The target is translation initiation factor IF-1 from Clostridioides difficile: MAKKDVIELEGTVSEALPNAMFKVKLENGHEILCHISGKLRMNFIRILEGDKVNVELSPYDLTRGRITWRKK

The starting design is an 85-residue minibinder: GILELERELQRKIDRMREELAEVEEPELRRHLEAKIAFHSHVRDSLRRMREAGEPITAGLLNKVRFARTAFRGLMEEIRAWRAAQ

In silico complex, binder last:
């Protein structure tokens, strides 16, 4: 899938789960399961409940996302 | 213009809600709900721009195109699910 088929939405982490998974409530009001990007993982960025994040979505599966950025 | 796009998204939301009333498969229901939420977000953004008298932005137009792709994929998934029943 080419990068241009994806979009980003803002969201807030509602729950941290095992194995670097998170529930994120997106700006559209829907809560989805997310994993962190490899970039964030490689840089040891810790994601906590309440953090504001950007989530990358594919049009082919809007029930899952990828956290690409942690906002301050 | 913008009103036509709003109506397009609303028709797709209505269609997805009709499917949600009939589809029993939990995974497919989750896909329906997520796409309804996304389409509703885009429709509301379009409405806000129209009411403000502002032209559609490239970013919002990209979300409309994303929504179209998502809807087509969802309808294909539902059709495949029904064929497998």
């Amino acid at each position: 899938m080419a990068k241009k088929d994806v979009i980003e939405l803002e969201g807030t982490v509602s729950e941290a789960l095992p194995n670097a998974m998170f529930k994120v409530k997106l700006e559209n009001g829907h809560e989805i399961l997310c994993h962190i990007s490899g970039k964030l993982r490689m840089n040891f960025i810790r994601i906590l409940e309440g953090d504001k994040v950007n989530v990358e979505l594919s049009p082919y599966d809007l029930t899952r996302g990828r956290i690409t950025w942690r906002k301050k | 213009g913008i009103l036509e796009l709003e109506r397009e998204l609303q028709r797709k939301i209505d269609r997805m809600r009709e499917e949600l009333a009939e589809v029993e498969e939990p995974e497919l229901r989750r896909h329906l709900e997520a796409k309804i939420a996304f389409h509703s977000h885009v429709r509301d953004s379009l409405r806000r721009m129209r009411e403000a008298g502002e032209p559609i932005t490239a970013g919002l137009l990209n979300k409309v195109r994303f929504a179209r792709t998502a809807f087509r994929g969802l309808m294909e998934e539902i059709r495949a699910w029904r064929a497998a029943q």

The binder's second and third helices lie across target strands and loops. The target offers a hydrophobic patch (Val6, Ile7, Leu9, Leu57, Pro59, Leu62) and more polar residues (Asp5, Glu27, Asn28, His30, Tyr60, Asp61, Thr63). All structures and binding effects here are computed, not measured.

Each step is compared with the baseline, the best design so far. Residues belong to the binder unless marked as the target's.

## Step 1

Phe38 rests on target Ile7, Leu9 and Leu62, and His41 on target Glu27 and Asn28. Do F38I and H41K raise predicted binding?

They don't; they lower it sharply. The binder cannot be placed reliably, so no new contacts can be read, and either substitution could be responsible.

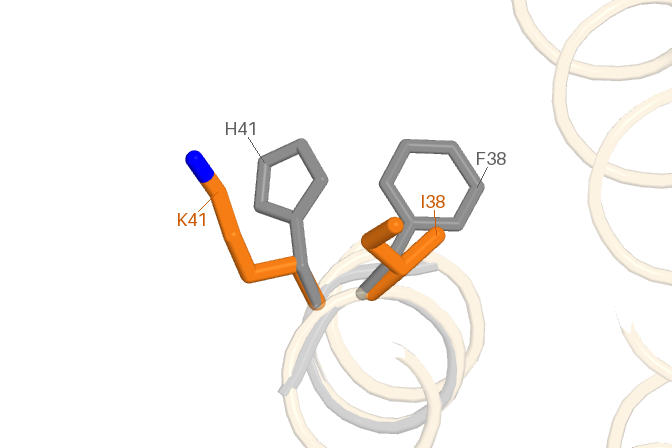
F38I and H41K with the old binder overlaid on the new pose; close-ups show old side chains gray, new ones orange and any target residues blue. These views use one predicted model apiece and draw its polar contacts as dashes; some don't hold up in repeat predictions, and the text doesn't count them.

## Step 2

His31 contacts target Asp61 and Thr63, Ala34 meets target Leu62, and Lys63 forms a salt bridge with target Glu27. Is the H31R, A34T, K63W variant predicted to bind more strongly?

No, it appears to bind far more weakly, with no trustworthy pose. Tryptophan cannot keep the salt bridge and threonine may crowd position 34, but the three effects cannot be separated.

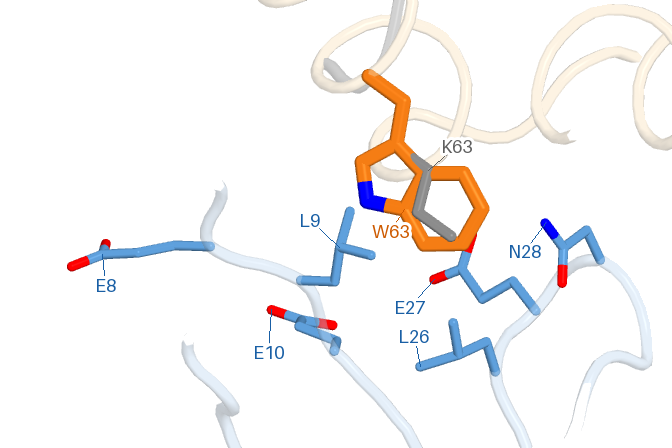
K63W with target Glu8, Leu9, Glu27 and Asn28, the old binder overlaid on the new pose.

## Step 3

Glu33 grazes target His30, Lys35 leans on target Leu62, and Phe38 covers target Ile7, Leu9 and Leu62. Phe66 sits among target Val6, Ile7, Leu57, Ser58, Pro59 and Leu62. Would E33Q, K35S, F38I and F66W strengthen the grip?

No, modelled binding stays roughly level, and the baseline stands. Trp66 keeps the old contacts and hydrogen-bonds to the target's Leu57 backbone, while the Ala37 backbone bonds to target Asn28. However, Ile38 retains only target Leu9, and packing thins at positions 31, 35 and 41. Gains and losses may cancel.

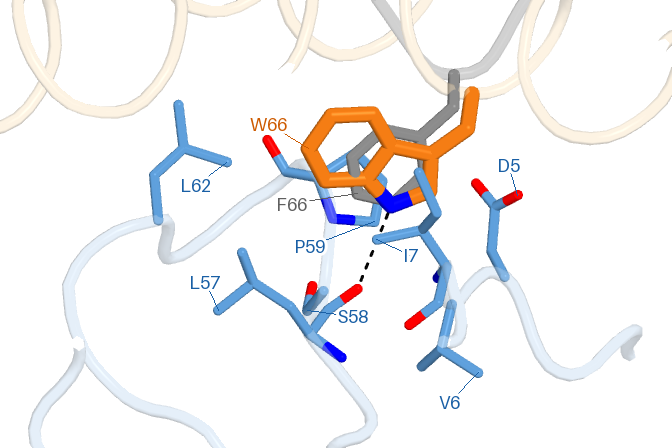
F66W among target Val6, Ile7, Leu57, Pro59 and Leu62.

## Step 4

His31 lies against target Asp61 and Thr63, Ala34 against target Leu62, and Phe66 in the hydrophobic patch. Do H31Y, A34I and F66L make this a weaker binder?

Yes, it is predicted to be far weaker, and its placement is uncertain. Leucine may cover the patch poorly, or the larger residues at 31 and 34 may hold the helix away.

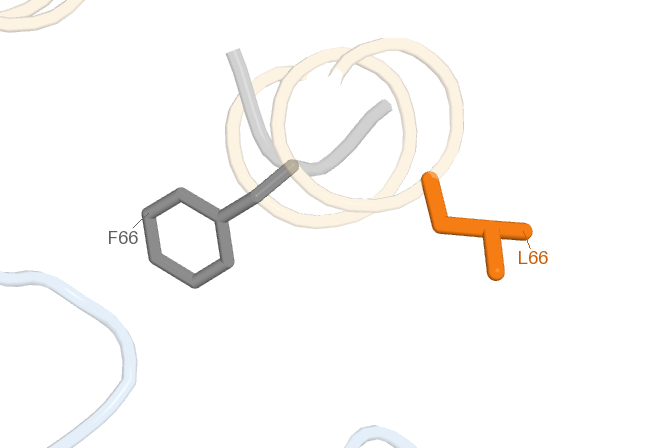
F66L, with the old binder overlaid on the new pose.

## Step 5

Ala37 touches target His30, His41 target Glu27 and Asn28, and Thr69 target Pro59 and Tyr60. Do A37F, H41S and T69R sacrifice binding strength?

Yes, predicted strength falls. Phe37 spreads over target Asn28, Gly29 and His30, and Arg69 forms a salt bridge with target Asp5. Yet Ser41 only brushes target Asn28, Phe38 leaves target Leu9, and His31 leaves target Thr63. Poorer seating of the second helix may outweigh the new contacts.

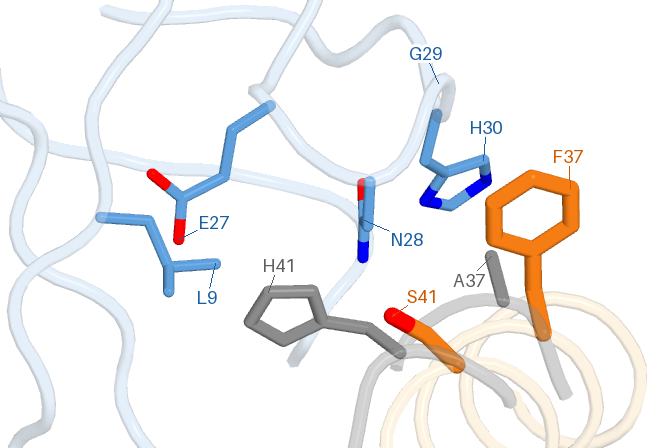
A37F and H41S beside target Glu27, Asn28, Gly29 and His30.

## Step 6

His31 contacts target Asp61 and Thr63, Lys35 meets target Leu62, and Glu77 just reaches target Tyr60. True or false: the H31Q, K35V, E77I variant would outperform the baseline?

True, it is predicted to bind better, and it becomes the baseline. Gln31 hydrogen-bonds to both target Asp61 and Thr63, Val35 stays on target Leu62, and Ile77 makes no lasting contact. Glutamine's amide can both donate and accept hydrogen bonds, which plausibly suits this polar loop, though its effect is not isolated.

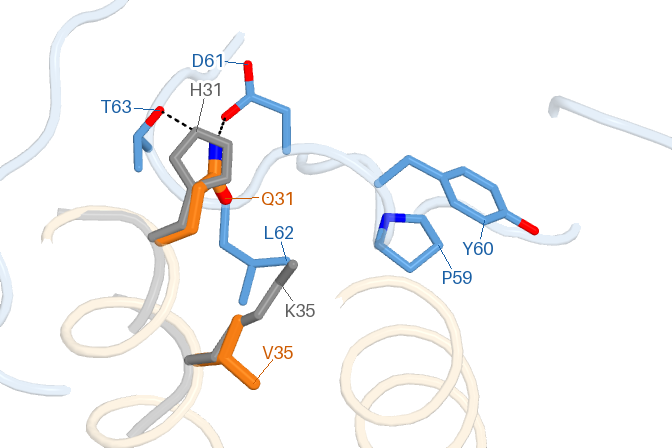
H31Q and K35V beside target Asp61, Leu62 and Thr63.

## Step 7

His39 has no regular partner on the target, while Thr69 rests on target Pro59 and Tyr60. Do H39K and T69K raise binding?

They don't; they lower it in the model. Lys69 keeps target Pro59 and pairs with the charge of target Asp5, but gives up target Tyr60. Val35 also loses target Leu62, and His41 loses a hydrogen bond to target Glu27. The salt bridge apparently cannot cover these costs.

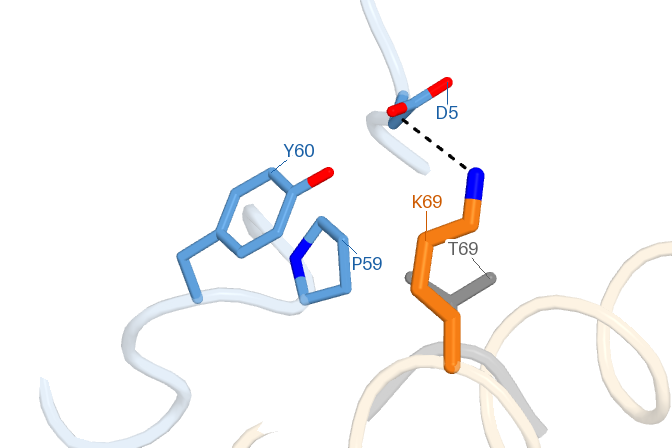
T69K with target Asp5, Pro59 and Tyr60.

## Step 8

Thr69 touches target Pro59 and Tyr60, while Gly73, a helical turn away, makes no consistent contact. Is the T69R, G73I variant predicted to bind more strongly?

Yes, slightly, and both substitutions join the baseline. Arg69 keeps target Pro59 and forms a salt bridge with target Asp5. Ile73 covers target Pro59 and Tyr60, and Gln31 adds a hydrogen bond to the target's Leu62 backbone. Similar salt bridges appear in the losing steps 5 and 7, so it may matter that isoleucine takes over threonine's packing here.

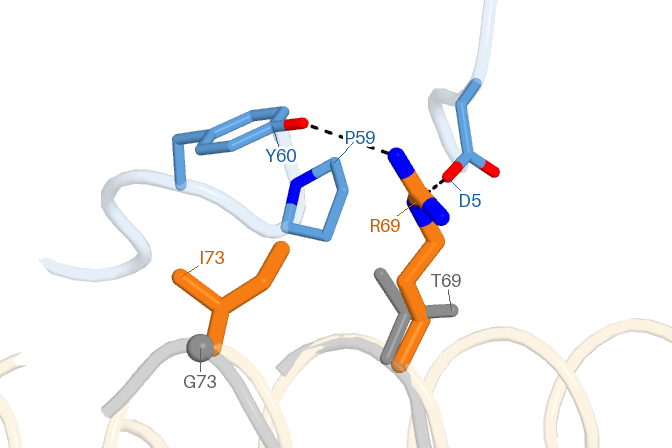
T69R and G73I with target Asp5, Pro59 and Tyr60.

## Step 9

Gln31 hydrogen-bonds to target Asp61, Thr63 and the Leu62 backbone. His41 bonds to target Glu27 and touches target Asn28, and Asn62 lies on target Ile7. Would Q31N, H41S and N62R strengthen the grip?

No, the predicted grip weakens. Asn31 merely skims its loop, Ser41 keeps only target Asn28, and Arg62 hardly reaches target Ile7. Shortening two hydrogen-bonding side chains is a likely cause.

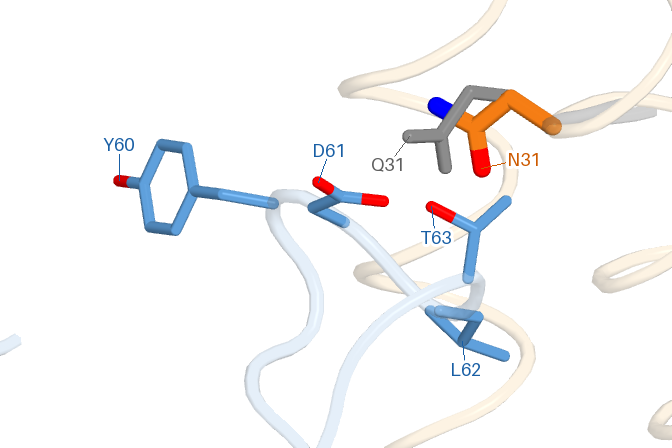
Q31N beside target Tyr60, Asp61, Leu62 and Thr63.

## Step 10

Ala37 meets target His30 and His41 holds target Glu27 and Asn28, while Asp14 and Ser40 lack stable target contacts. Do D14E, A37D, S40I and H41S make this a weaker binder?

Yes, it is computed to be weaker. Asp37 gains a hydrogen bond to target His30, and Arg69 one to the target's Asp5 backbone. But Ser41 loses target Glu27, Phe38 loses target Ile7, and Gln31 no longer packs against target Thr63. The new bonds seem a poor exchange.

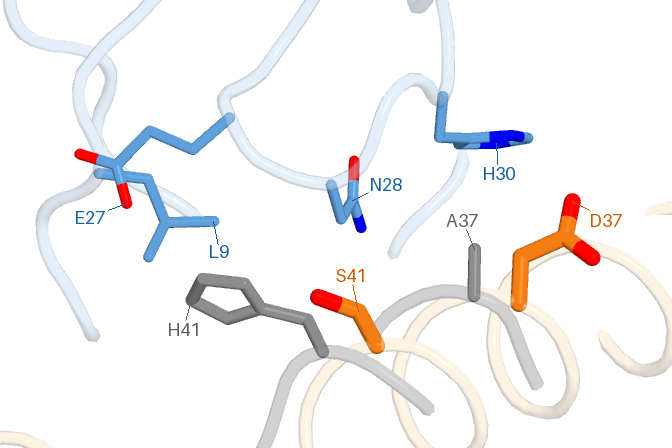
H41S and A37D near target Glu27, Asn28 and His30.

## Step 11

Val35 rests on target Leu62, and Asn62 on target Ile7. Do V35N and N62R sacrifice binding strength?

No, predicted strength is about the same, and the baseline is kept. Asn35 still meets target Leu62, now joined by Ala70, while Arg62 only grazes target Ile7. Position 35 apparently need not be hydrophobic.

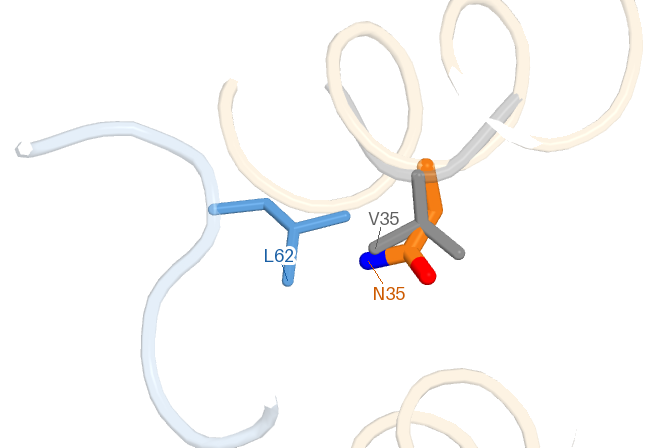
V35N next to target Leu62.

## Step 12

Ala34 sits against target Leu62, and His41 engages target Glu27 and Asn28. True or false: the A34W, H41R variant would outperform the baseline?

False, it is expected to bind far worse, and no dependable pose emerges. All three variants that enlarge Ala34 share this fate, suggesting a tight space, although each carries other substitutions.

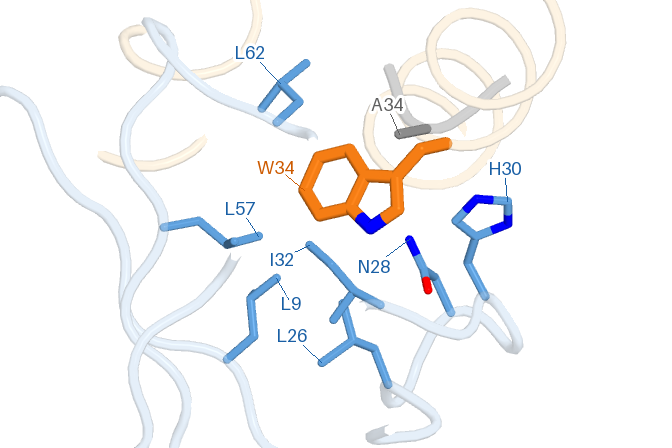
A34W with target Leu9, His30, Ile32, Leu57 and Leu62.

## Step 13

Ala37 touches target His30, His41 target Glu27 and Asn28, and Asn62 target Ile7; Ile2 has no persistent contact. Do I2K, A37S, H41S and N62R raise binding?

They don't; computed binding drops. Ser37 keeps target His30 and hydrogen-bonds through its backbone to target Asn28, but Ser41 and Arg62 retain only glancing contacts. Serine is probably too short to replace histidine at 41.

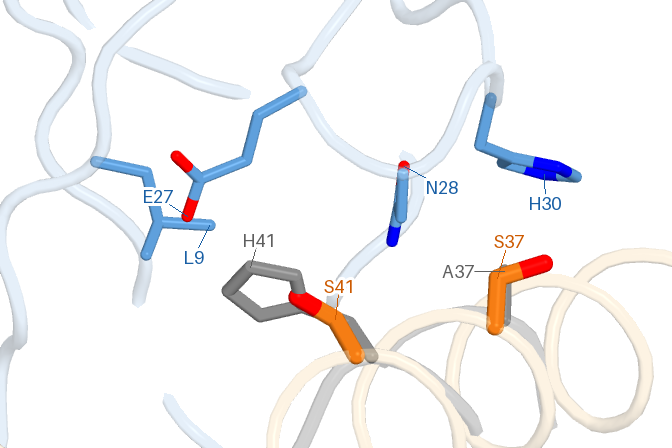
A37S and H41S near target Leu9, Glu27, Asn28 and His30.

## Step 14

Gln31 bonds to the target loop from Asp61 to Thr63, Gly59 has no settled contact, and Asn62 meets target Ile7. Is the Q31N, G59Y, N62R variant predicted to bind more strongly?

No, it appears comparable, so the baseline stays. Positions 31 and 41 lose their hydrogen bonds, but Tyr59 makes one to the target's Glu8 backbone. Arg62 keeps target Ile7, Lys63 gains target Leu9, and Phe66 gains target Asp5. The third helix may be making up for the second.

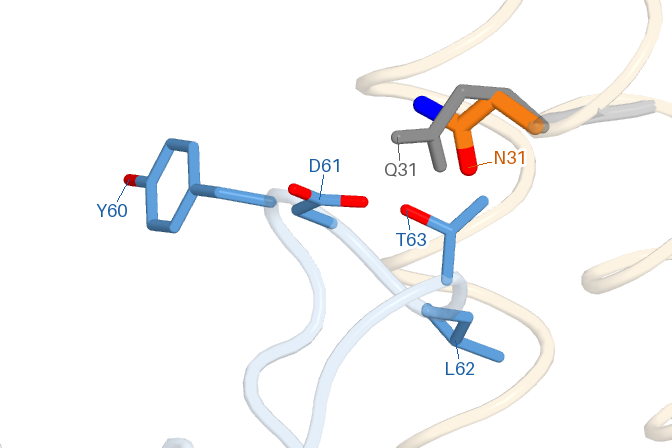
Q31N with the target loop from Tyr60 to Thr63.

## Step 15

Gln31 again starts bonded to its target loop, with Val35 on target Leu62, Asn62 on target Ile7 and Gly59 unengaged. Would Q31N, V35N, G59Y and N62R strengthen the grip?

Yes, predicted binding improves slightly, making this the baseline. Asn31 rests on target Thr63, while Asn35 scarcely meets target Leu62. Tyr59 and Arg62 both lie against target Ile7 and hydrogen-bond to the target backbone at Glu8 and Val6 respectively, which may secure the third helix. Only V35N separates this variant from step 14, so it seems to help in this setting, though its own contacts do not explain why.

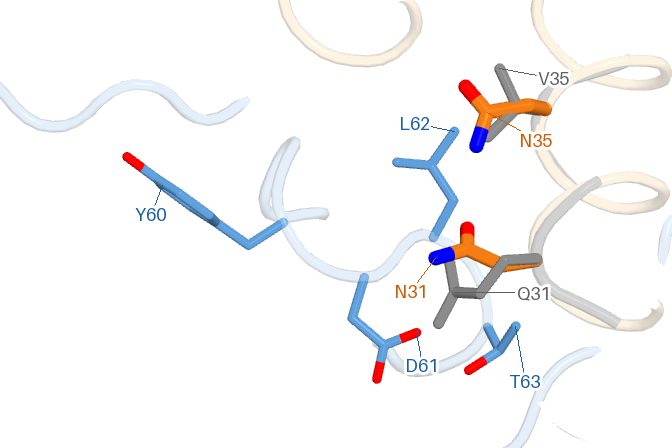
Q31N and V35N beside target Tyr60, Asp61, Leu62 and Thr63.

## Step 16

Met16 and Arg17, on the first helix, make no sustained target contact, while His41 bonds to target Glu27 and touches target Asn28. Do M16L, R17E and H41S make this a weaker binder?

Yes, it is predicted to be far weaker. Ser41 loses target Glu27, Phe38 loses target Ile7 and Leu9, and Asn31 loses target Thr63. New hydrogen bonds from Tyr59 to target Glu27 and from the Ala37 backbone to target His30 apparently do not compensate. H41S is the natural suspect, but the other two substitutions could disturb the fold.

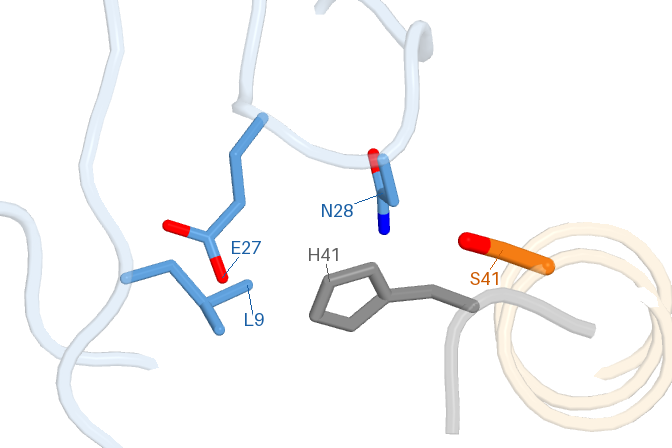
H41S with target Leu9, Glu27 and Asn28.

## What the predictions favor

The best design overall comes from step 15: GILELERELQRKIDRMREELAEVEEPELRRNLEANIAFHSHVRDSLRRMREAGEPITAYLLRKVRFARRAFRILMEIIRAWRAAQ

It differs from the start by H31N, K35N, G59Y, N62R, T69R, G73I and E77I, and is predicted to bind far better, with a confidently modelled interface.

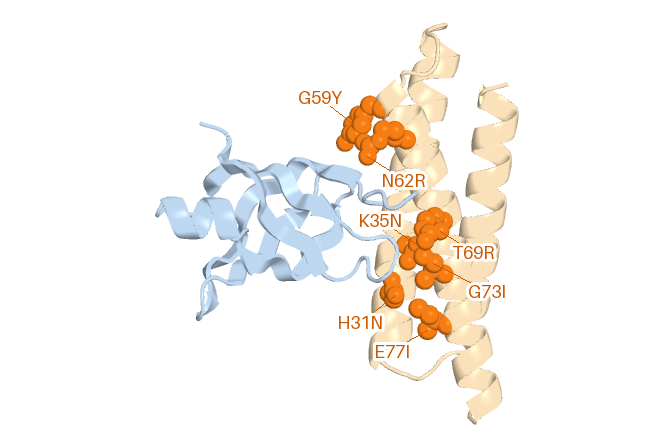
The final complex, with the target pale blue, the binder pale orange and side chains that differ from the start as orange spheres.

The predictions favor large nonpolar side chains on the target's hydrophobic patch: Phe38 and Phe66, with isoleucine and tryptophan tolerated together in their places. Beside these they favor small alanines at 34 and 37, and His41 and Lys63 as partners for target Glu27. Position 31 suits an amide, either glutamine or, alongside the other substitutions of step 15, asparagine. Position 35 is permissive.

Slight predicted gains accompany a wider footprint for the third helix, with Tyr59 and Arg62 reaching the target backbone around Ile7, Arg69 pairing with target Asp5, and Ile73 covering target Pro59 and Tyr60.

The predictions argue against enlarging Ala34 or replacing His41, since every such variant loses, though always with other substitutions present. They also discourage adding a salt bridge or hydrogen bond at the expense of the second helix's packing.